# Changing an antibody Fv against a Sutterella LuxR-type regulator

The target was a LuxR C-terminal-related transcriptional regulator from Sutterella.

Target sequence: MALKKSPAYGVVTQVDAPQEPLSEREEQVARLVLSGLTNRDIAERLGLSKRTVEFFRANAMRKLGAHNAKELRHRFKLRYP

Starting Fv, numbered sequentially along each chain: VH: EVQLVESGGGLVQPGKSLKLSCEASGFTFSEYHMHWVRQAPGRGLESVAYINSRGTLIKYADAVKGRFTVSRDNAKNLLFLQMNILKSEDTAMYYCARNDDEDDYWGQGTMVTVSS VL: DIQMTQSPSSLPASLGDRVTINCQASQDIDGVLNWYQQKPGKAPKLLIYYASKLKDGVPSRFSGSGSGRDSSFTISSLESEDIGSYYCQQLYEPPYTFGPGTKLEIK

In silico complex, binder last:
């Protein structure tokens, strides 16, 4: 929140909370979502229920701060190129 | 009402084959993954085989790999377990099961006894 | 395959006791774990899904928790109808392996 300034030598004083990393499964599900697979297709491929895929997808969205597929694609690519 | 009914169990000699069937009703069978679970008398539950709704992902317990084959006929609402090269260790009640996250459905089981 | 362990294997308890059963997976399973009760001669019955969510119709004295590899199942006050065997099962990846079970008995 509070921002530093000016040419005075200084350390960035605002400490950002570490962003929570995606779990292995959350990353995997996110990649498949961005490849165009439906929740059912992902469930079939991974041996999960559709509800469990939705659970991992929602967690990935929450952790990346994404509210839709466009934001998910953008934010995922920034962190997981 | 969801129902799963297993059949095909019986007494067989070691080394022989047996095919189990499970008839599903009361739900859209082709939308759900299915599995076989067994329980030897007085023992715990053991997963045997898993098959996804489309039949494109299949997994087996190590103890049955290469001997058992799971399959499904979505048009007829049937799940199968082909058991080859049966061993005494395969003696168990065999259950057909559908797991949802919030619900599970099990058949009554069919008994397979492998004895010489 | 993901191996599941469970303790204790046998649990004698008195009516009214608080009972806890523990389950451990060989890897993180992200809380994708069920608890079942099985009565003699019957198919298992789901009590808890996603490690901590109570299935509709299951009494509130049953509860579960878990994170990472470790999960626990608790009956807050044991009743006579709770006698039976209890199993955990991971549903993180197939084959969906079970724990070896805990036989709950009245002392």
């Amino acid at each position: 929140m509070a921002l530093k300034k000016s040419p005075a030598y200084g350390v960035v004083t605002q400490v950002d909370a570490p962003q929570e990393p995606l779990s292995e499964r959350e990353e995997q599900v996110a990649r498949l979502v961005l490849s165009g697979l439906t929740n059912r297709d992902i469930a079939e491929r991974l041996g999960l229920s559709k509800r469990t895929v939705e659970f991992f997808r929602a967690n990935a969205m929450r952790k990346l701060g994404a509210h839709n597929a466009k934001e998910l694609r953008h934010r995922f690519k920034l962190r997981y190129p | 009402e969801v129902q799963l009914v297993e059949s095909g169990g019986g007494l067989v000699q070691p080394g022989k084959s047996l095919k189990l069937s499970c008839e599903a009703s009361g739900f859209t069978f082709s939308e759900y993954h299915m599995h076989w679970v067994r329980q030897a008398p007085g023992r715990g539950l053991e997963s045997v085989a898993y098959i996804n709704s489309r039949g494109t992902l299949i997994k087996y317990a190590d103890a049955v790999k290469g001997r058992f084959t799971v399959s499904r006929d979505n048009a007829k609402n049937l799940l199968f377990l082909q058991m080859n090269i049966l061993k005494s260790e395969d003696t168990a009640m065999y259950y057909c099961a559908r797991n949802d996250d919030e619900d599970d459905y099990w058949g009554q089981g069919t008994m397979v006894t492998v004895s010489s | 395959d993901i191996q599941m362990t469970q303790s204790p294997s046998s649990l004698p308890a008195s009516l009214g006791d608080r009972v806890t059963i523990n389950c451990q997976a060989s890897q993180d399973i992200d809380g994708v774990l069920n608890w079942y009760q099985q009565k003699p001669g019957k198919a298992p019955k789901l009590l808890i899904y996603y490690a901590s969510k109570l299935k509709d119709g299951v009494p509130s004295r049953f509860s579960g928790s878990g994170s990472g590899r470790d999960s626990s199942f608790t009956i807050s006050s044991l009743e006579s109808e709770d006698i039976g065997s209890y199993y955990c099962q991971q549903l993180y990846e197939p084959p969906y392996t079970f724990g070896p079970g805990t036989k709950l008995e009245i002392k």

All structures and changes in binding described here were predicted, not measured.

## Step 1: Heavy position 53

Heavy serine 53, in CDR-H2, was changed to glycine. The serine had hydrogen-bonded to target Arg40 and Glu44, also reaching Glu44 through its backbone.

What this produced was tighter predicted binding, and the variant became the template for further changes. Gly53 kept only the backbone bond. The lost bonds do not explain a gain, but glycine may have let the loop sit more comfortably against the target helix.

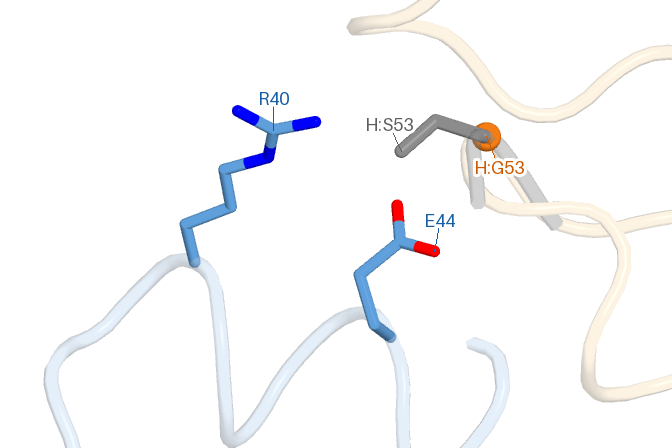
Heavy serine 53 to glycine near target Arg40 and Glu44, with the old side chain gray, the new one orange and target residues blue. Here and below, any dashes link polar atoms that lie close in one sampled model; the text counts only contacts that most of the models share.

## Step 2: Heavy position 99, light positions 30 and 93

Three changes came together: heavy asparagine 99 to leucine, light aspartate 30 to glutamate and light glutamate 93 to asparagine. Asn99 (CDR-H3) had made no lasting contact. Asp30 (CDR-L1) had hydrogen-bonded to target Ser23 and rested against Phe56, while Glu93 (CDR-L3) had only grazed target Arg25.

Swapped into the template, the trio boosted predicted binding and was kept. Heavy Leu99 still made no lasting contact, and light Asn93 hydrogen-bonded to target Arg25. Light Glu30 retained the aspartate's contacts, leaned on Arg25 and bonded to its backbone, though it sat near the like-charged target Glu26. Its longer reach may have helped, but no single change could be credited.

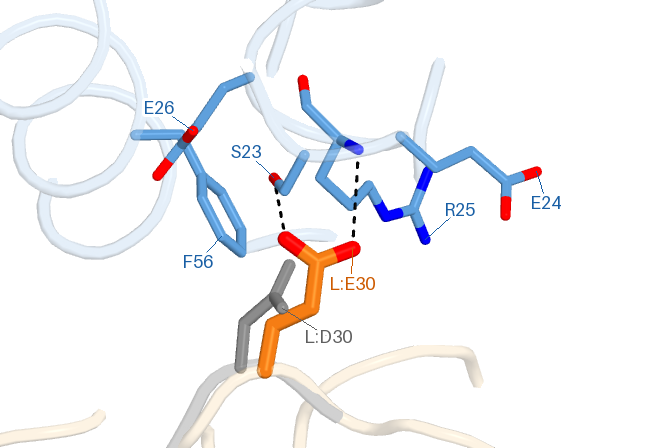
Light aspartate 30 to glutamate, with target Ser23, Glu24, Arg25, Glu26 and Phe56.

## Step 3: Heavy position 54

Heavy arginine 54, in CDR-H2, was changed to tyrosine. The arginine had formed a salt bridge with target Asp41, lain against Glu44 with a backbone bond to it, and sat near the like-charged Arg40.

The thing to know here is that the modelled interaction stayed about the same, as did the template. Tyr54 hydrogen-bonded to Asp41, lay against Arg40 and Glu44, and kept the backbone bond. Heavy His33 also gained contacts with target Glu44 and Gly47. Losing the salt bridge was perhaps offset by new packing and less repulsion.

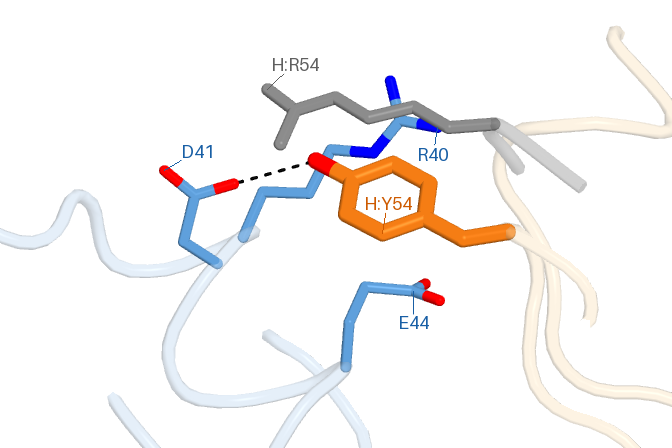
Heavy arginine 54 to tyrosine, with target Arg40, Asp41 and Glu44.

## Step 4: Light position 51

Light alanine 51, a CDR-L2 residue with no regular target contact, was changed to threonine.

This mutant was predicted to be affinity-neutral and was not kept. Thr51 did not engage the target either, which probably explains the result. Light Tyr92 lost its contact with target Phe56, at no evident cost.

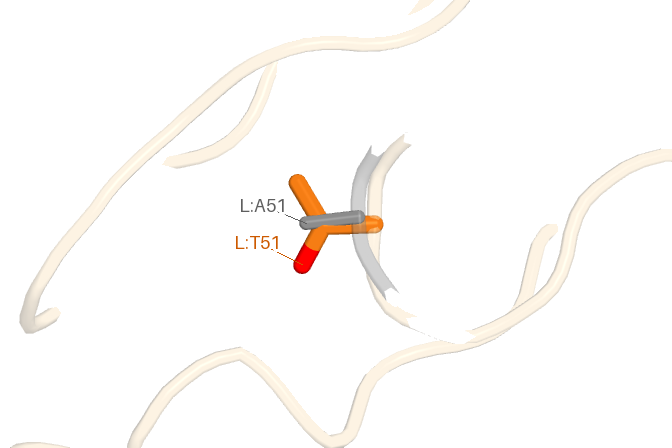
Light alanine 51 to threonine, with no target residue near enough to draw.

## Step 5: Light position 92

Light tyrosine 92, in CDR-L3, was changed to glutamine. The tyrosine had lain against target Arg25 and Phe56, and its backbone had bonded to Arg25.

The computed result was far weaker binding, so Tyr92 stayed. Gln92 kept the backbone bond but neither packing contact, and light Glu30 lost its bond to the Arg25 backbone. A broad aromatic ring suits an arginine's flat surface, and since step 4 had tolerated losing the Phe56 contact, support for Arg25 was perhaps the greater loss.

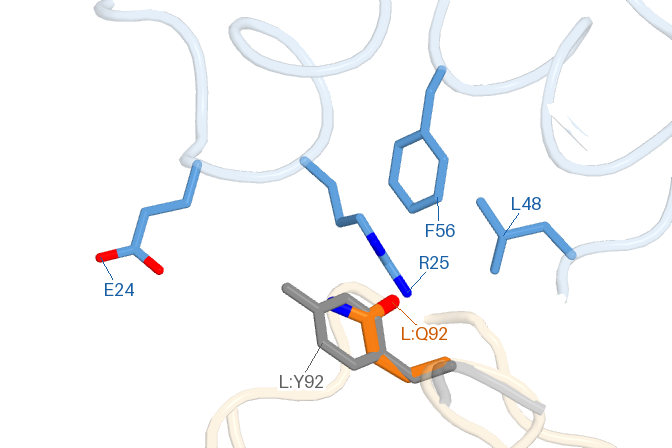
Light tyrosine 92 to glutamine, with target Glu24, Arg25, Leu48 and Phe56.

## Step 6: Heavy position 55

Heavy glycine 55, in CDR-H2 but without a persistent target contact, was changed to serine.

What came of it was essentially unaltered predicted binding, and the template stood. Ser55 found no partner on the target, and the loop apparently had room for a small side chain.

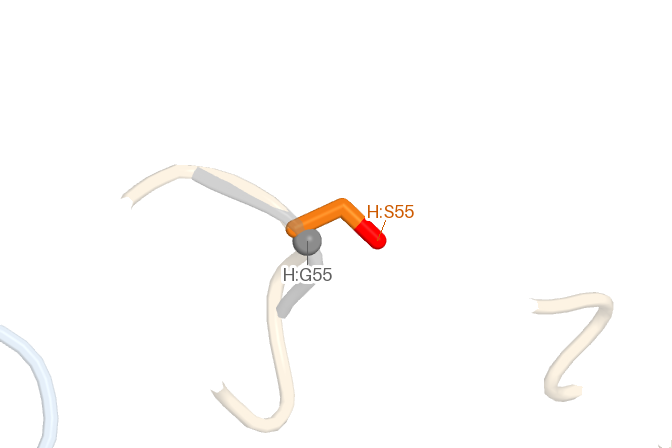
Heavy glycine 55 to serine, with no target residue within drawing range.

## Step 7: Heavy position 101

Heavy aspartate 101, in CDR-H3, was changed to proline. The aspartate had hydrogen-bonded to target Ser49 and Thr52, including the Thr52 backbone.

Placed in the template, proline made little difference to predicted binding and was not adopted. It merely brushed those residues. The aspartate's bonds therefore seemed worth little overall, possibly because they only just repaid the cost of taking a charge out of water.

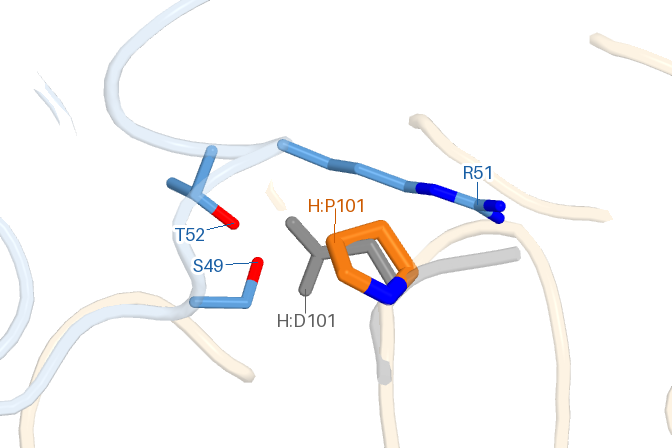
Heavy aspartate 101 to proline, with target Ser49, Arg51 and Thr52.

## Step 8: Heavy position 52

Heavy asparagine 52, in CDR-H2, was changed to methionine. The asparagine had nestled against target Glu44, hydrogen-bonding to both its side chain and its backbone.

The point to note is that this greatly weakened the predicted interaction, so Asn52 stayed. The complex could not be modelled reliably, leaving no new contacts to inspect. Methionine is longer and lacks the amide's hydrogen-bond donor, so it probably could not hold Glu44 in the same way.

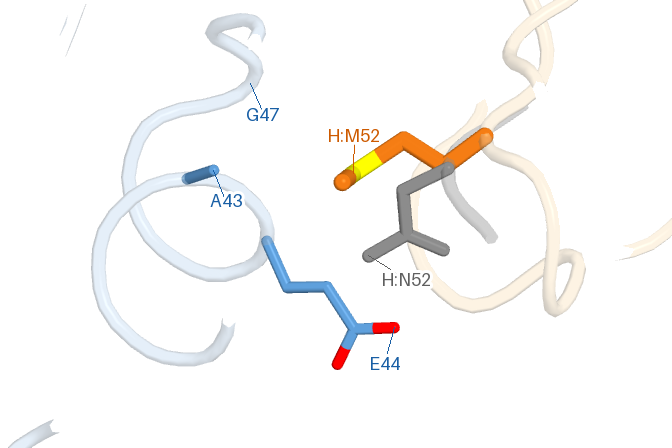
Heavy asparagine 52 to methionine, with target Ala43, Glu44 and Gly47.

## Step 9: Heavy position 53, light positions 30 and 50

This step combined heavy glycine 53 to lysine, light glutamate 30 to tryptophan and light tyrosine 50 to histidine. Gly53 had made its backbone bond to target Glu44, and Glu30 had contacted target Ser23, Arg25 and Phe56. Tyr50 (CDR-L2) had hydrogen-bonded to the backbone of target Arg51.

The mutant came out as strongly affinity-reducing in the prediction and was dropped. No trustworthy binding arrangement emerged. Lysine near target Arg40, the bulk of tryptophan or the shorter reach of histidine could each have contributed.

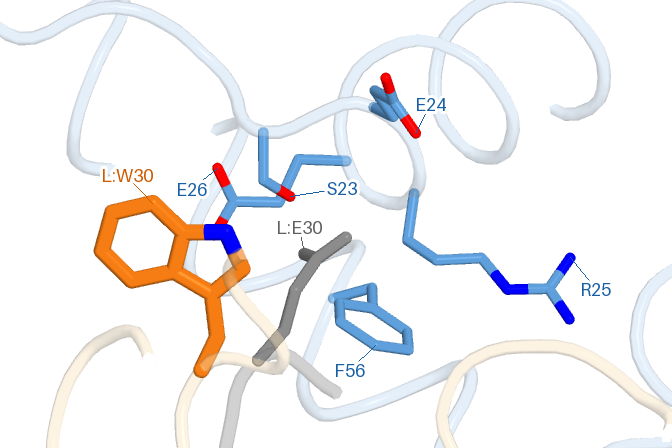
Light glutamate 30 to tryptophan, with target Ser23, Glu24, Arg25, Glu26 and Phe56.

## Step 10: Light position 94

Light proline 94, in CDR-L3, was changed to tyrosine. The proline had rested against target Gly47.

Binding was computed to be much weaker, and the template kept Pro94. The Fv's placement became uncertain. A glycine lets a partner come right up to its backbone, so there may have been no room for tyrosine, and proline may also have been shaping the loop.

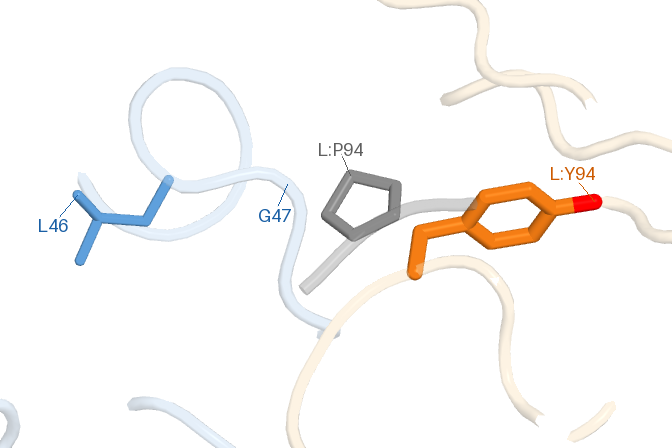
Light proline 94 to tyrosine, with target Leu46 and Gly47.

## Step 11: Heavy position 102, light positions 30 and 94

The changes were heavy glutamate 102 to lysine, light glutamate 30 back to aspartate and light proline 94 to glycine. Glu102 (CDR-H3) had lain against target Arg51 in a salt bridge. Glu30 had touched target Ser23, Arg25 and Phe56, and Pro94 had met target Gly47.

What the set produced was weaker predicted binding, and it was discarded. Lys102 still touched Arg51, now with a like charge. Asp30 no longer reached Arg25, Gly94 lost contact with the target, and light Asn93 lost its Arg25 bond. The charge reversal was a plausible cause, but it was not tested alone.

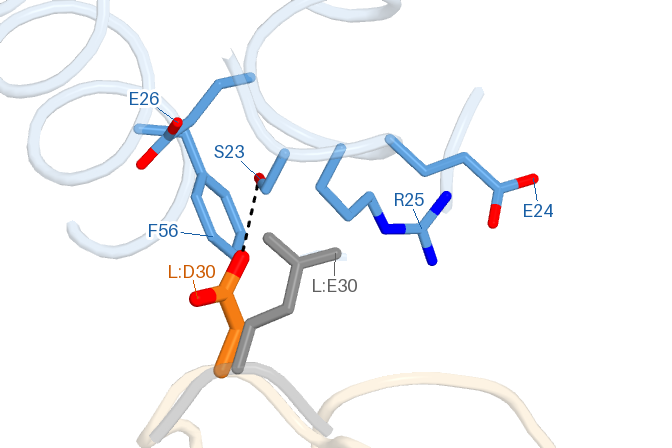
Light glutamate 30 to aspartate, with target Ser23, Glu24, Arg25, Glu26 and Phe56.

## Step 12: Light position 93

Light asparagine 93, which had hydrogen-bonded to target Arg25, was changed back to glutamate.

Swapped into the template, this did not appreciably alter predicted binding, and Asn93 remained. Glu93 made only glancing contact with Arg25. The bond thus looked dispensable, suggesting that the gain in step 2 came from heavy Leu99, light Glu30 or both.

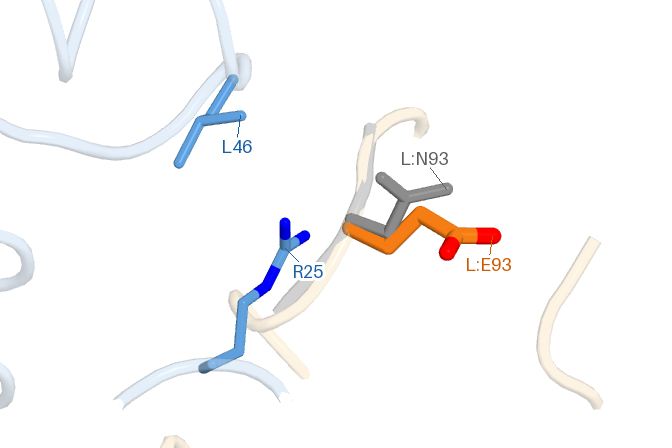
Light asparagine 93 to glutamate, with target Arg25 and Leu46.

## Step 13: Heavy position 30

Heavy serine 30, in CDR-H1, was changed to glycine. Its backbone had hydrogen-bonded to target Arg40.

The thing to know is that this left the predicted interaction much as it was, and the template was unchanged. Gly30 made the same bond, which needed no side chain.

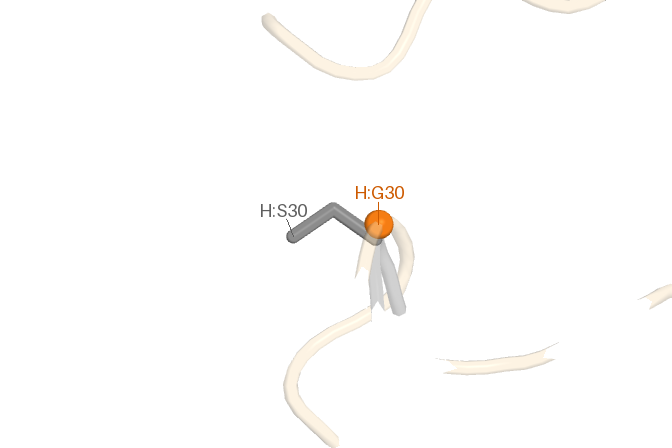
Heavy serine 30 to glycine, with no target residue close enough to show.

## Step 14: Heavy position 101

Heavy aspartate 101, still hydrogen-bonded to target Ser49 and Thr52, was changed to leucine.

This mutant was predicted to be affinity-enhancing and became the template. Leu101 settled against target Arg51, Thr52 and Phe55. Light Lys53 also came to rest on Phe55, while light Tyr50 traded its bond to the Arg51 backbone for one to target Asn59. Since proline had removed the charge without a gain, the benefit probably came from leucine covering this partly hydrophobic patch.

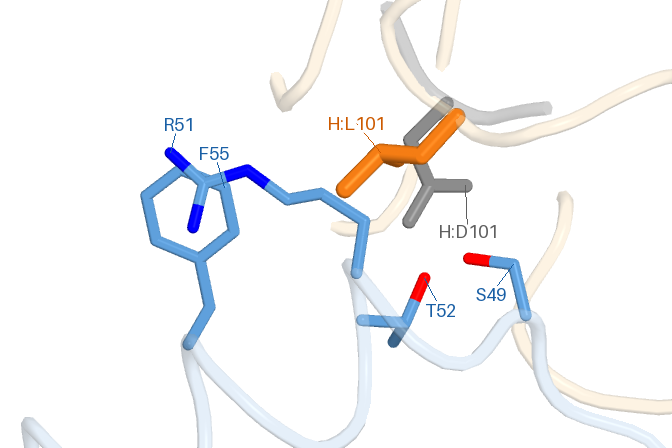
Heavy aspartate 101 to leucine, with target Ser49, Arg51, Thr52 and Phe55.

## Step 15: Light position 94

Light proline 94, lying against target Gly47, was changed to histidine.

The computation gave far weaker binding, so proline stayed. His94 touched Gly47 and even hydrogen-bonded to its backbone, so the contacts alone did not explain the drop. As with tyrosine, extra bulk or the loss of proline's rigidity may have been responsible.

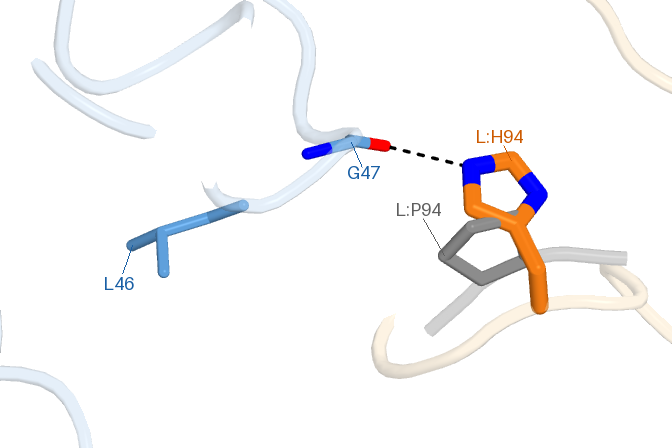
Light proline 94 to histidine, with target Leu46 and Gly47.

## The best design and what the target wants

The best design was the template from step 14, carrying heavy Gly53, Leu99 and Leu101 with light Glu30 and Asn93. Its interface was modelled with confidence, and its predicted binding was far better than at the start.

Final Fv: VH: EVQLVESGGGLVQPGKSLKLSCEASGFTFSEYHMHWVRQAPGRGLESVAYINGRGTLIKYADAVKGRFTVSRDNAKNLLFLQMNILKSEDTAMYYCARLDLEDDYWGQGTMVTVSS VL: DIQMTQSPSSLPASLGDRVTINCQASQDIEGVLNWYQQKPGKAPKLLIYYASKLKDGVPSRFSGSGSGRDSSFTISSLESEDIGSYYCQQLYNPPYTFGPGTKLEIK

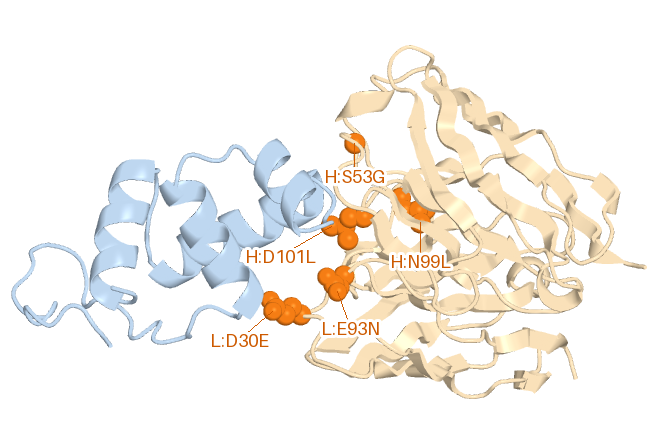
The final complex, with the target pale blue, the Fv pale orange and side chains that differ from the start as orange spheres.

Around target Glu44, the predictions favored a short hydrogen-bonding amide at heavy 52 and glycine at heavy 53, with either arginine or tyrosine at heavy 54. Against target Arg51, Thr52 and Phe55, they favored a hydrophobic side chain with leucine's reach at heavy 101. Beside target Arg25 they favored aromatic Tyr92 on the light chain, and against target Gly47, compact light Pro94. Light Glu30, heavy Leu99 and the salt-bridging heavy Glu102 also looked worth keeping, though the evidence came only from combined changes.

The predictions argued against methionine at heavy 52, glutamine at light 92, large rings at light 94 and, less certainly, a positive charge facing target Arg51. The changes tried at heavy 30 and 55 and light 51 and 93 made little difference.